Client: How does a nanobody grip a surface where exposed hydrophobic side chains lie among charged and polar ones? My target is a bacterial putative pre-16S rRNA nuclease.

Target sequence: MGKILGLDIGSKRVGVAISDELAFLAHPLKTIPWKGYKLFAREIENLINEHSITRIVVGVPYTLEGNVSQKTGEILRLIEKLRRRFTTIPIIEIDESLSTKRAHDVLHRVGKKPSKKRQQIDQIAAVFILQDYLDSIR

Starting nanobody: QLQLVESGGGLVQAGGSLRLSCTASGSVSGMGWFRQGPGKEREFVASINWLIGGIYYVDSVKGRFTISRDNAKNTLYLQMNSLKSEDTAVYYCAAFSLDLFDAEPHWGKGTRVTVSS

A model of the two together, with the target as the first chain:
Amino acid sequence: MGKILGLDIGSKRVGVAISDELAFLAHPLKTIPWKGYKLFAREIENLINEHSITRIVVGVPYTLEGNVSQKTGEILRLIEKLRRRFTTIPIIEIDESLSTKRAHDVLHRVGKKPSKKRQQIDQIAAVFILQDYLDSIR
Amino acid sequence: QLQLVESGGGLVQAGGSLRLSCTASGSVSGMGWFRQGPGKEREFVASINWLIGGIYYVDSVKGRFTISRDNAKNTLYLQMNSLKSEDTAVYYCAAFSLDLFDAEPHWGKGTRVTVSS
Repeated sequence: MGKILGLDIGSKRVGVAISDELAFLAHPLKTIPWKGYKLFAREIENLINEHSITRIVVGVPYTLEGNVSQKTGEILRLIEKLRRRFTTIPIIEIDESLSTKRAHDVLHRVGKKPSKKRQQIDQIAAVFILQDYLDSIR
Repeated sequence: QLQLVESGGGLVQAGGSLRLSCTASGSVSGMGWFRQGPGKEREFVASINWLIGGIYYVDSVKGRFTISRDNAKNTLYLQMNSLKSEDTAVYYCAAFSLDLFDAEPHWGKGTRVTVSS
């Protein structure tokens, strides 16, 4: 079984988490600056090849009522573009309306560090998204 | 390279308790316990995601086993209560190194737990 990539897609950055082949734990990988779809898709392709990724999990921030906001719609459209480009890689949606808050709570508990900022939040949010998926399949 | 040292295994009667320990030599992003019973495949037991604090158990040990950590000692614990003969196995500590960002788990050598009737 290959490794699984988890994505927290934001307007300016994408947080990336990765799993082991045993689907044991999610851990932070990197933050990708958003510079348009073409460059983003290239980054994803490189990660797929470098780490032998076999699945991608993407957080989708639905509202509490389950409605689709404009931001959520943009994420869903991006997911469809990724599915068309990476036809052999399943892309799984995870409801993550609370993952960013949970990431903030983690960083707050470990103390306030001026140097651990938006990139760390994005990566930790991606870890929550991916770990929730890993727990659902075992 | 990340090193894991387990301890705390032994012989115990059914209904008894044991506490396993695993000390890691470096920073980790997560740690957990697997076990391998006689003639069986290695199976997941419990884990802690070190970064987000999430704790997970296989259904067969829920309510009986408690996983915990001591960050100052870089040590993972597994408190095993109400032990059953089915819990007899070699217990392995597993971890992912944060410093090396290794995509492969690191394994300890294992500690044997034997539950007698």

Consultant: It must cover the greasy groups without stranding the polar ones. A target loop presents Leu22, Phe24 and Leu25 beside Asp20 and Glu21, a strand carries Ala26, His27 and Pro28, and a helix offers Val127, Phe128, Gln131 and Asp135. Numbering is sequential along each chain, not an antibody scheme. All structures and binding effects here are computed and would need confirming by experiment.

Client: Each candidate modifies the best design so far, the template. Binder Ala103 grazes target Lys3. Should I expect Ala103Gly to leave binding intact, or change it?

Consultant: Change it, for the better, by prediction, so Gly103 enters the template. It lightly touches target Lys3, Asp20 and Glu21. Binder Tyr56 shifts from target Gln131 to Arg138, while binder Glu104 loses its salt bridge to Lys3. Glycine may let the loop settle more comfortably.

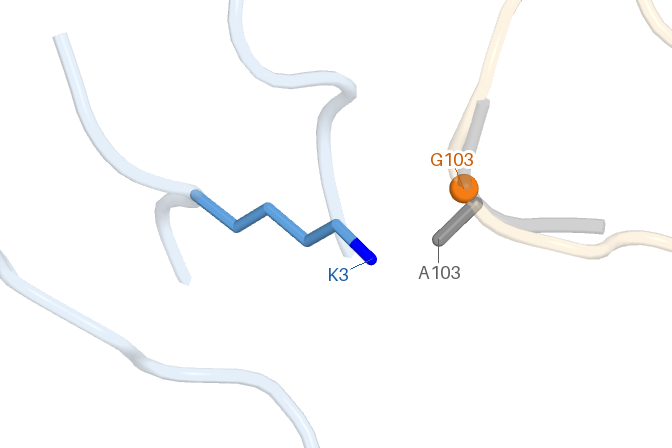
Ala103Gly beside target Lys3, with the old side chain gray, the new residue orange and the target blue. Each close-up shows one of several predicted models, with close polar atoms joined by dashes; the text goes by what most predictions agree on, which may be fewer bonds.

Client: Binder Met31 brushes target Phe24 and Leu25, Asn49 hydrogen-bonds to target Ala26 and Gln131, Ile52 rests on the helix, and Gly103 borders the acidic pair. If we make Met31Leu, Asn49Gln, Ile52Phe and Gly103Arg, do we lose affinity?

Consultant: Yes, predicted affinity falls sharply, and no reliable bound arrangement emerges. A longer amide might misplace the hydrogen bonds, but no replacement can be singled out.

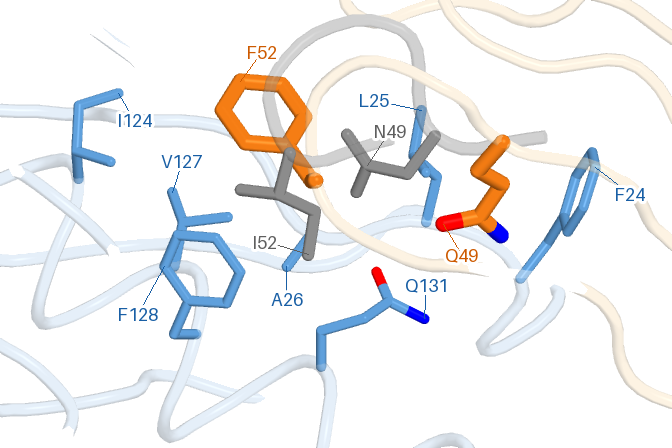
Ile52Phe and Asn49Gln near target Ala26, Val127, Phe128 and Gln131.

Client: Binder Leu51 touches target Pro28, Phe96 covers the target loop, Phe101 meets target Ile18 and His27, and Gly103 grazes target Lys3. Do Leu51Ile, Phe96Ile, Phe101Arg and Gly103Arg together impair binding?

Consultant: Yes, modelled binding is severely impaired, with no trustworthy placement of the nanobody. Lost aromatic packing and added positive charge could both contribute.

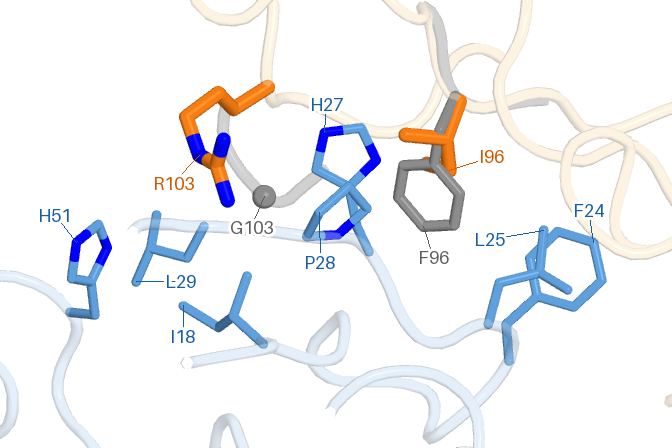
Gly103Arg and Phe96Ile, overlaid on the template's pose near target Phe24, Leu25 and His27.

Client: Binder Ser29 hydrogen-bonds to target His27. How does Ser29Tyr change affinity?

Consultant: It is predicted to lower it greatly, leaving the complex uncertain. In this template, a bulky ring may not fit where the small hydroxyl does.

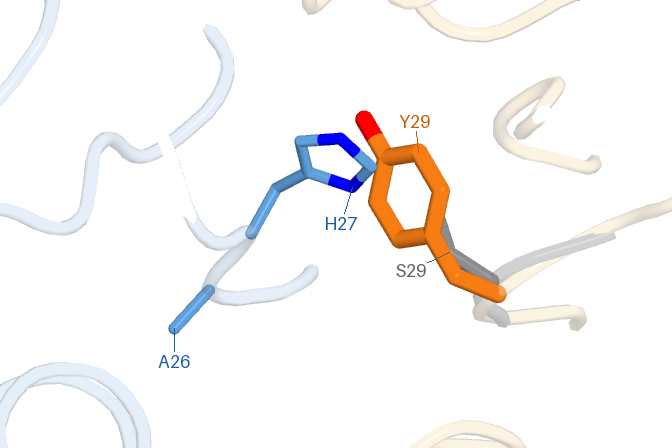
Ser29Tyr, overlaid on the template's pose beside target Ala26 and His27.

Client: Binder Gly30 and Ile48 skim target Leu25, Ser47 sits against target Phe24, and Phe101 meets target Ile18 and His27. Would you keep or drop a candidate with Gly30Tyr, Ser47Met, Ile48Lys and Phe101Gln?

Consultant: Drop it; predicted binding suffers badly, and no convincing complex forms. Extra bulk around the target loop could interfere, though the effects cannot be separated.

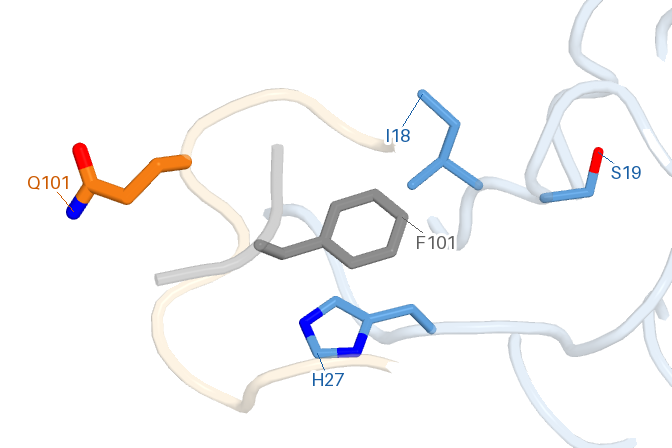
Phe101Gln, overlaid on the template's pose near target Ile18, Ser19 and His27.

Client: Binder Gly32 just reaches target Phe24. Should I expect Gly32Trp to leave binding intact, or change it?

Consultant: Expect a large change for the worse. Trp32 contacts target Asp20 and Leu25, but the nanobody shifts, and binder Phe34 and Ser47 lose target Phe24. Glycine probably leaves the room that this target ring needs.

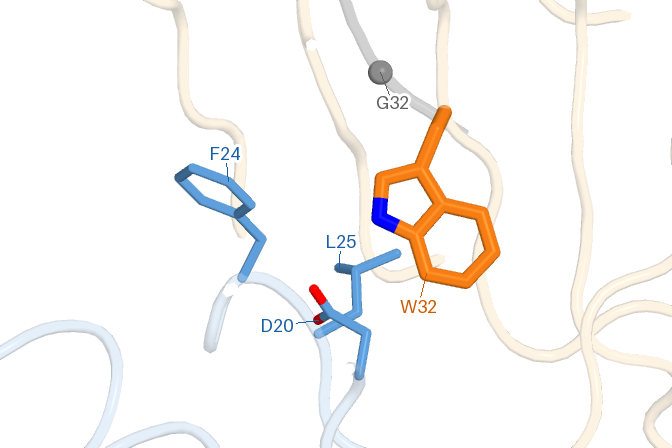
Gly32Trp with target Asp20, Phe24 and Leu25.

Client: Binder Phe96 lies against target Asp20, Phe24 and Leu25. If we make Phe96Val, do we lose affinity?

Consultant: No, we gain predicted affinity, and Val96 joins the template. It still touches Asp20 and Leu25. Binder Gly103 gains a backbone-to-backbone hydrogen bond with target Glu21, while binder Ser29 and Asn49 settle against target His27 and Gln131, respectively. The smaller side chain seemingly lets its neighbours approach.

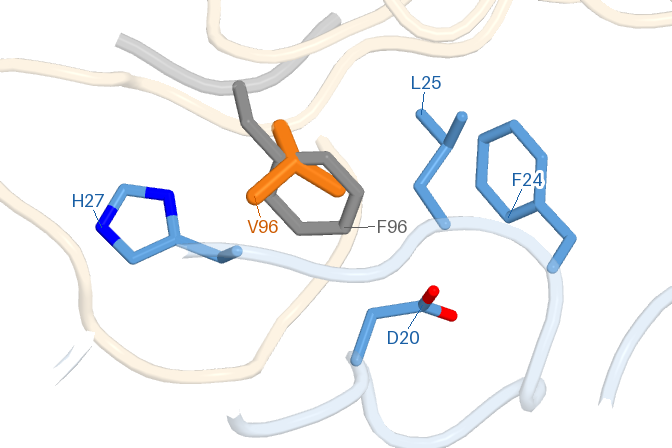
Phe96Val with target Asp20, Phe24, Leu25 and His27.

Client: Binder Ser47 touches target Phe24, Asn49 bonds to target Ala26 and Gln131, Ile52 meets the helix, and Glu104 sits near the like-charged target Glu21. Do Ser47Pro, Asn49Gly, Ile52Thr and Glu104Phe impair binding?

Consultant: Yes, computed binding is far weaker, with no dependable docking. Any relief of repulsion is presumably outweighed by lost hydrogen bonds, reduced packing or strain from proline.

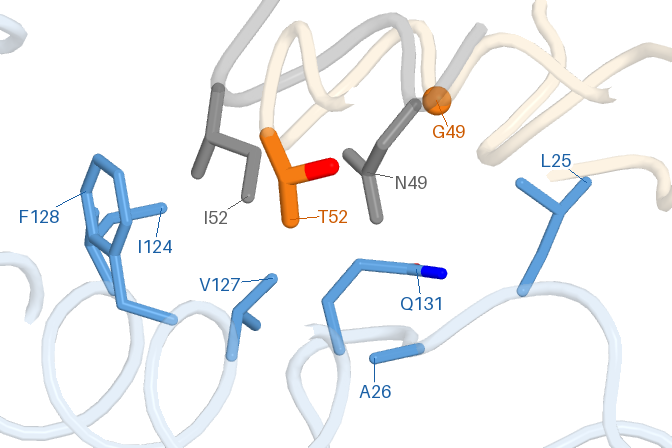
Ile52Thr and Asn49Gly, overlaid on the template's pose near target Ala26, Phe128 and Gln131.

Client: Binder Trp50 has no consistent contact with the target. How does Trp50Tyr change affinity?

Consultant: It probably leaves it unchanged, the prediction says, so the template stands. Tyr50 also stays clear of the target, which may explain the tolerance.

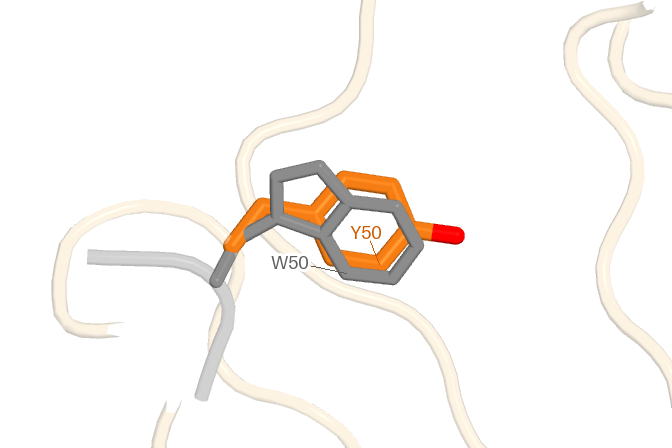
Trp50Tyr, with no target residue close enough to draw.

Client: Binder Leu98 brushes target His27. Would you keep Leu98Ser or drop it?

Consultant: Drop it; modelled binding suffers. Ser98 makes no lasting contact, and binder Asn49 loses its packing against target Gln131. The effect may be indirect, through loop shape.

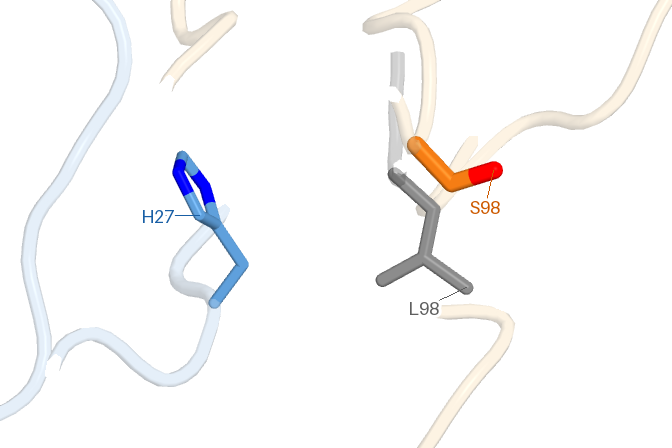
Leu98Ser beside target His27.

Client: Binder Phe101 rests on target Ile18 and His27. Should I expect Phe101Lys to leave binding intact, or change it?

Consultant: Expect a change for the worse. Lys101 finds no steady partner, and the bond between binder Gly103 and target Glu21 disappears. The ring plausibly steadies this binder loop better than a flexible, charged chain.

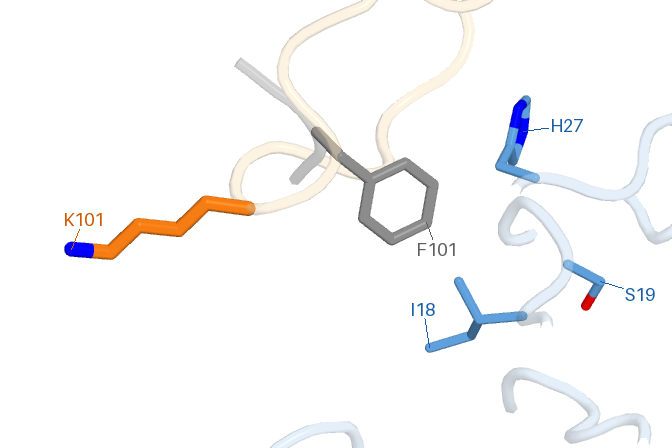
Phe101Lys with target Ile18, Ser19 and His27.

Client: Binder Asn49 hydrogen-bonds to the target's Ala26 backbone and to Gln131. If we make Asn49Tyr, do we lose affinity?

Consultant: Yes, predicted affinity falls steeply. Tyr49 keeps the Ala26 bond and touches target Leu25, Val127 and Gln131, but the Gln131 hydrogen bond goes, and binder Leu51 leaves target Pro28. Added packing apparently cannot replace a compact amide linking strand and helix.

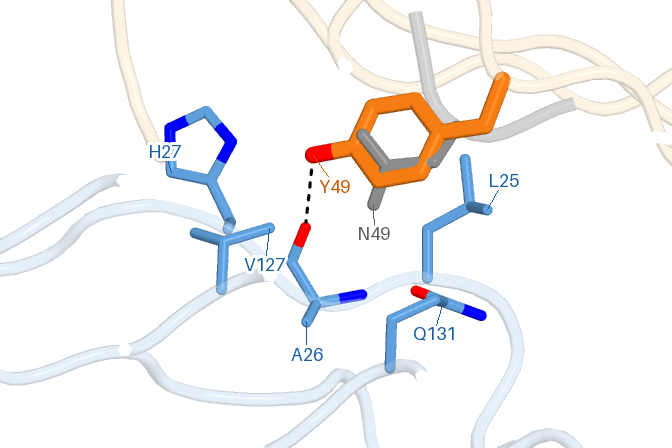
Asn49Tyr with target Leu25, Ala26, Val127 and Gln131.

Client: Binder Ile52 nestles against target Val127, Phe128 and Gln131. Does Ile52Met impair binding?

Consultant: Yes, predicted binding is heavily impaired, and the nanobody's position becomes uncertain. Methionine is hydrophobic too, so isoleucine's compact, branched shape probably matters.

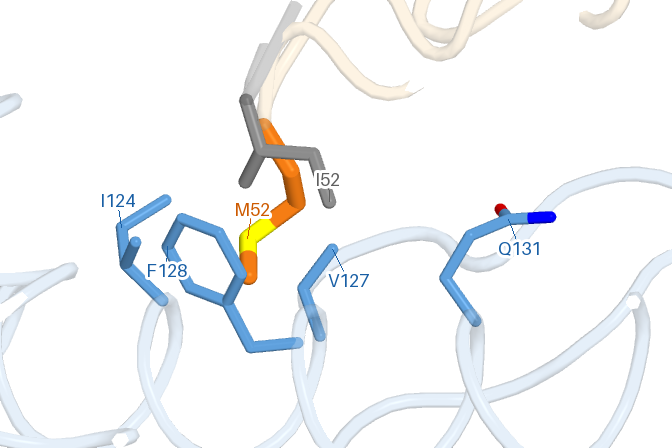
Ile52Met, overlaid on the template's pose near target Val127, Phe128 and Gln131.

Client: Binder Asp102 has only a glancing contact with target Lys3. How does Asp102Tyr change affinity?

Consultant: It is expected to lower it greatly. Tyr102 reaches target Ile18, His27, Leu29 and His51, but binder Phe101 loses Ile18. The new ring may compete with its neighbour, and removing a negative charge near Lys3 may also cost something.

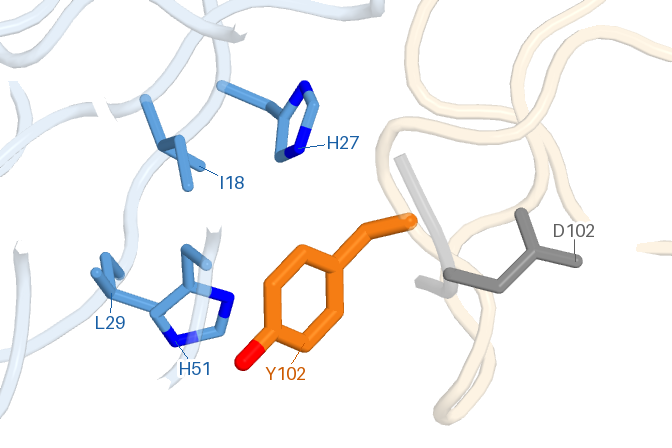
Asp102Tyr with target Ile18, His27, Leu29 and His51.

Client: Binder Ser29 bonds to target His27, Leu98 grazes it, Trp50 has no steady partner, and Pro105 lies on target Asp20, Leu22 and Phe24. Would you keep or drop Ser29Tyr, Trp50Tyr, Leu98Ala and Pro105Ile together?

Consultant: Keep them; predicted binding improves, and all four enter the template. Tyr29 lies against target His27 and Pro28, Ile105 keeps proline's partners, and Tyr50 and Ala98 make no stable contact. Binder Phe101 leaves target Ile18 and His27. Since Ser29Tyr alone fares so poorly, a rearranged neighbouring loop may be making room for it, but this candidate cannot apportion credit.

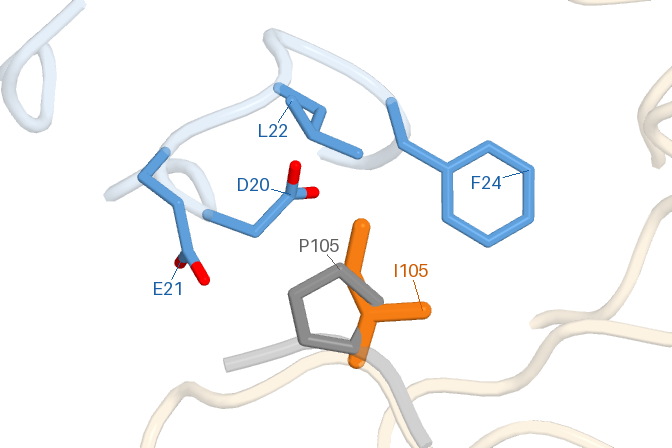
Pro105Ile with target Asp20, Glu21, Leu22 and Phe24.

Client: Binder Ala98 has no regular target partner. Should I expect Ala98Leu to leave binding intact, or change it?

Consultant: Change it, for the worse, by prediction. Leu98 gains no contact, while binder Tyr56 loses target Arg138 and its hydrogen bond to the Asp135 backbone. Alanine therefore helps in this template, though direct contacts do not explain why. Serine's earlier result warns that smallness alone may not suffice.

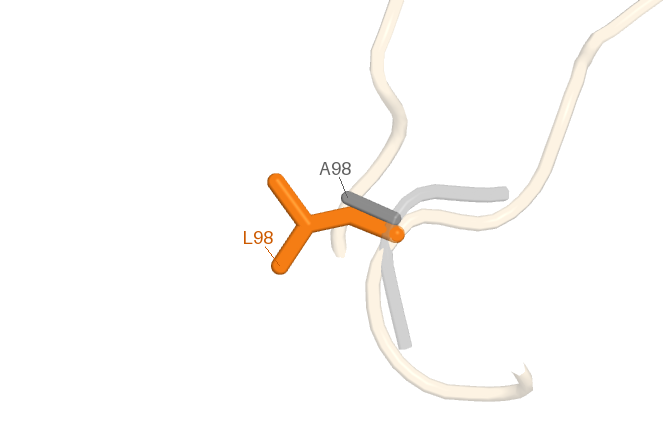
Ala98Leu, with no target residue near enough to show.

Client: Binder Tyr56 bonds to the target's Asp135 backbone and leans on Asp135 and Arg138. If we make Tyr56Asn, do we lose affinity?

Consultant: No, computed affinity is about the same, and the template retains tyrosine. Asn56 touches only Asp135, suggesting that the other contacts at this edge add little.

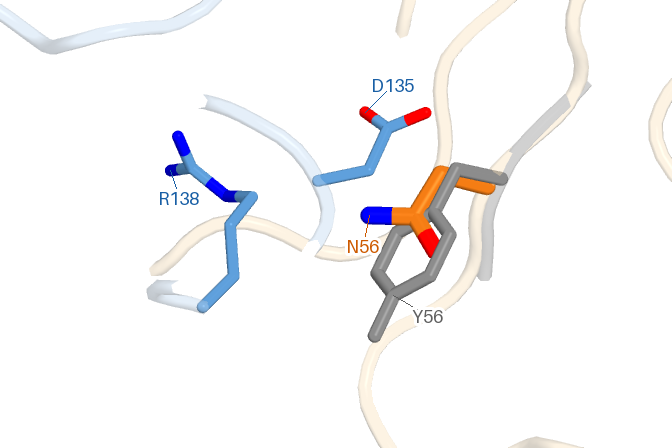
Tyr56Asn with target Asp135 and Arg138.

Client: Binder Ile52 still sits on target Val127, Phe128 and Gln131. Does Ile52Phe alone impair binding?

Consultant: Yes, modelled binding is impaired. Phe52 meets the same residues, but binder Tyr56 trades its Asp135 hydrogen bond and Arg138 contact for target Gln131. The larger ring probably alters how the nanobody sits on the helix.

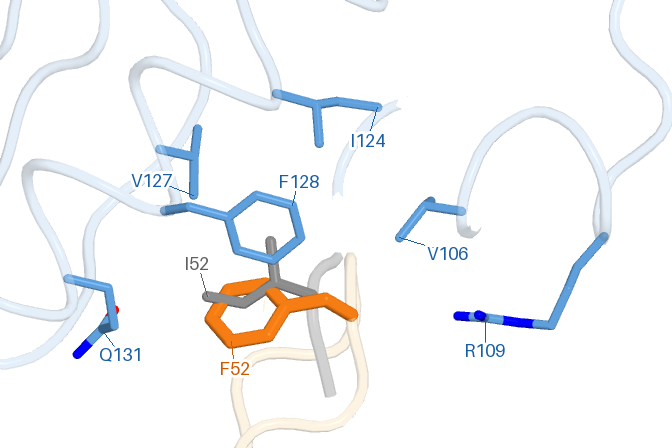
Ile52Phe with target Ile124, Val127, Phe128 and Gln131.

Client: Which design is best overall?

Consultant: The template carrying Ser29Tyr, Trp50Tyr, Phe96Val, Leu98Ala, Ala103Gly and Pro105Ile. Its predicted binding is far better than the starting design's, and its interface is modelled with confidence.

Final sequence: QLQLVESGGGLVQAGGSLRLSCTASGSVYGMGWFRQGPGKEREFVASINYLIGGIYYVDSVKGRFTISRDNAKNTLYLQMNSLKSEDTAVYYCAAVSADLFDGEIHWGKGTRVTVSS

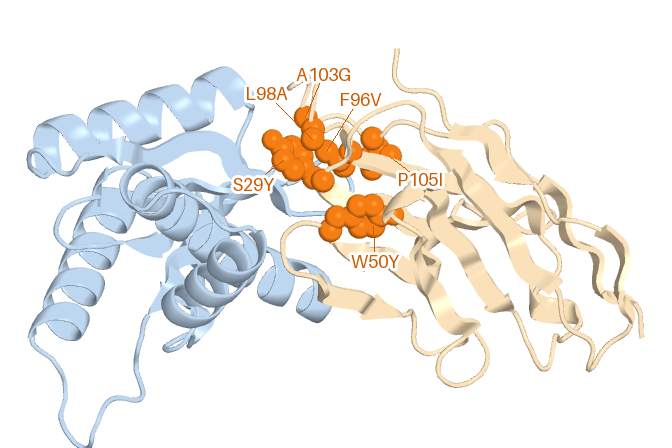
The final complex, with the target pale blue, the binder pale orange and side chains that differ from the start as orange spheres.

Client: What does this target want from a binder?

Consultant: The predictions favor a largely hydrophobic cradle for target Phe24, built from binder Phe34, Phe44, Ser47, Ala94, Val96 and Ile105, with Trp107 covering target Leu22. That cradle seems to need space: glycine beats tryptophan at binder position 32, and valine beats phenylalanine at 96.

They also favor a short amide, binder Asn49, linking the target's Ala26 backbone to Gln131, and a branched aliphatic, Ile52, against target Val127 and Phe128. Binder Leu51 and Tyr29 cover target Pro28, though that tyrosine is favored only alongside its companion replacements. In the binder's long loop, Gly103 and Ala98 are preferred despite little direct contact, while positions 50 and 56 tolerate the alternatives tried.

The predictions argue against crowding the cradle, enlarging binder position 49, reshaping 52, or placing serine at 98, lysine at 101 or tyrosine at 102. At this site, a bulky side chain that adds contacts often costs its neighbours theirs.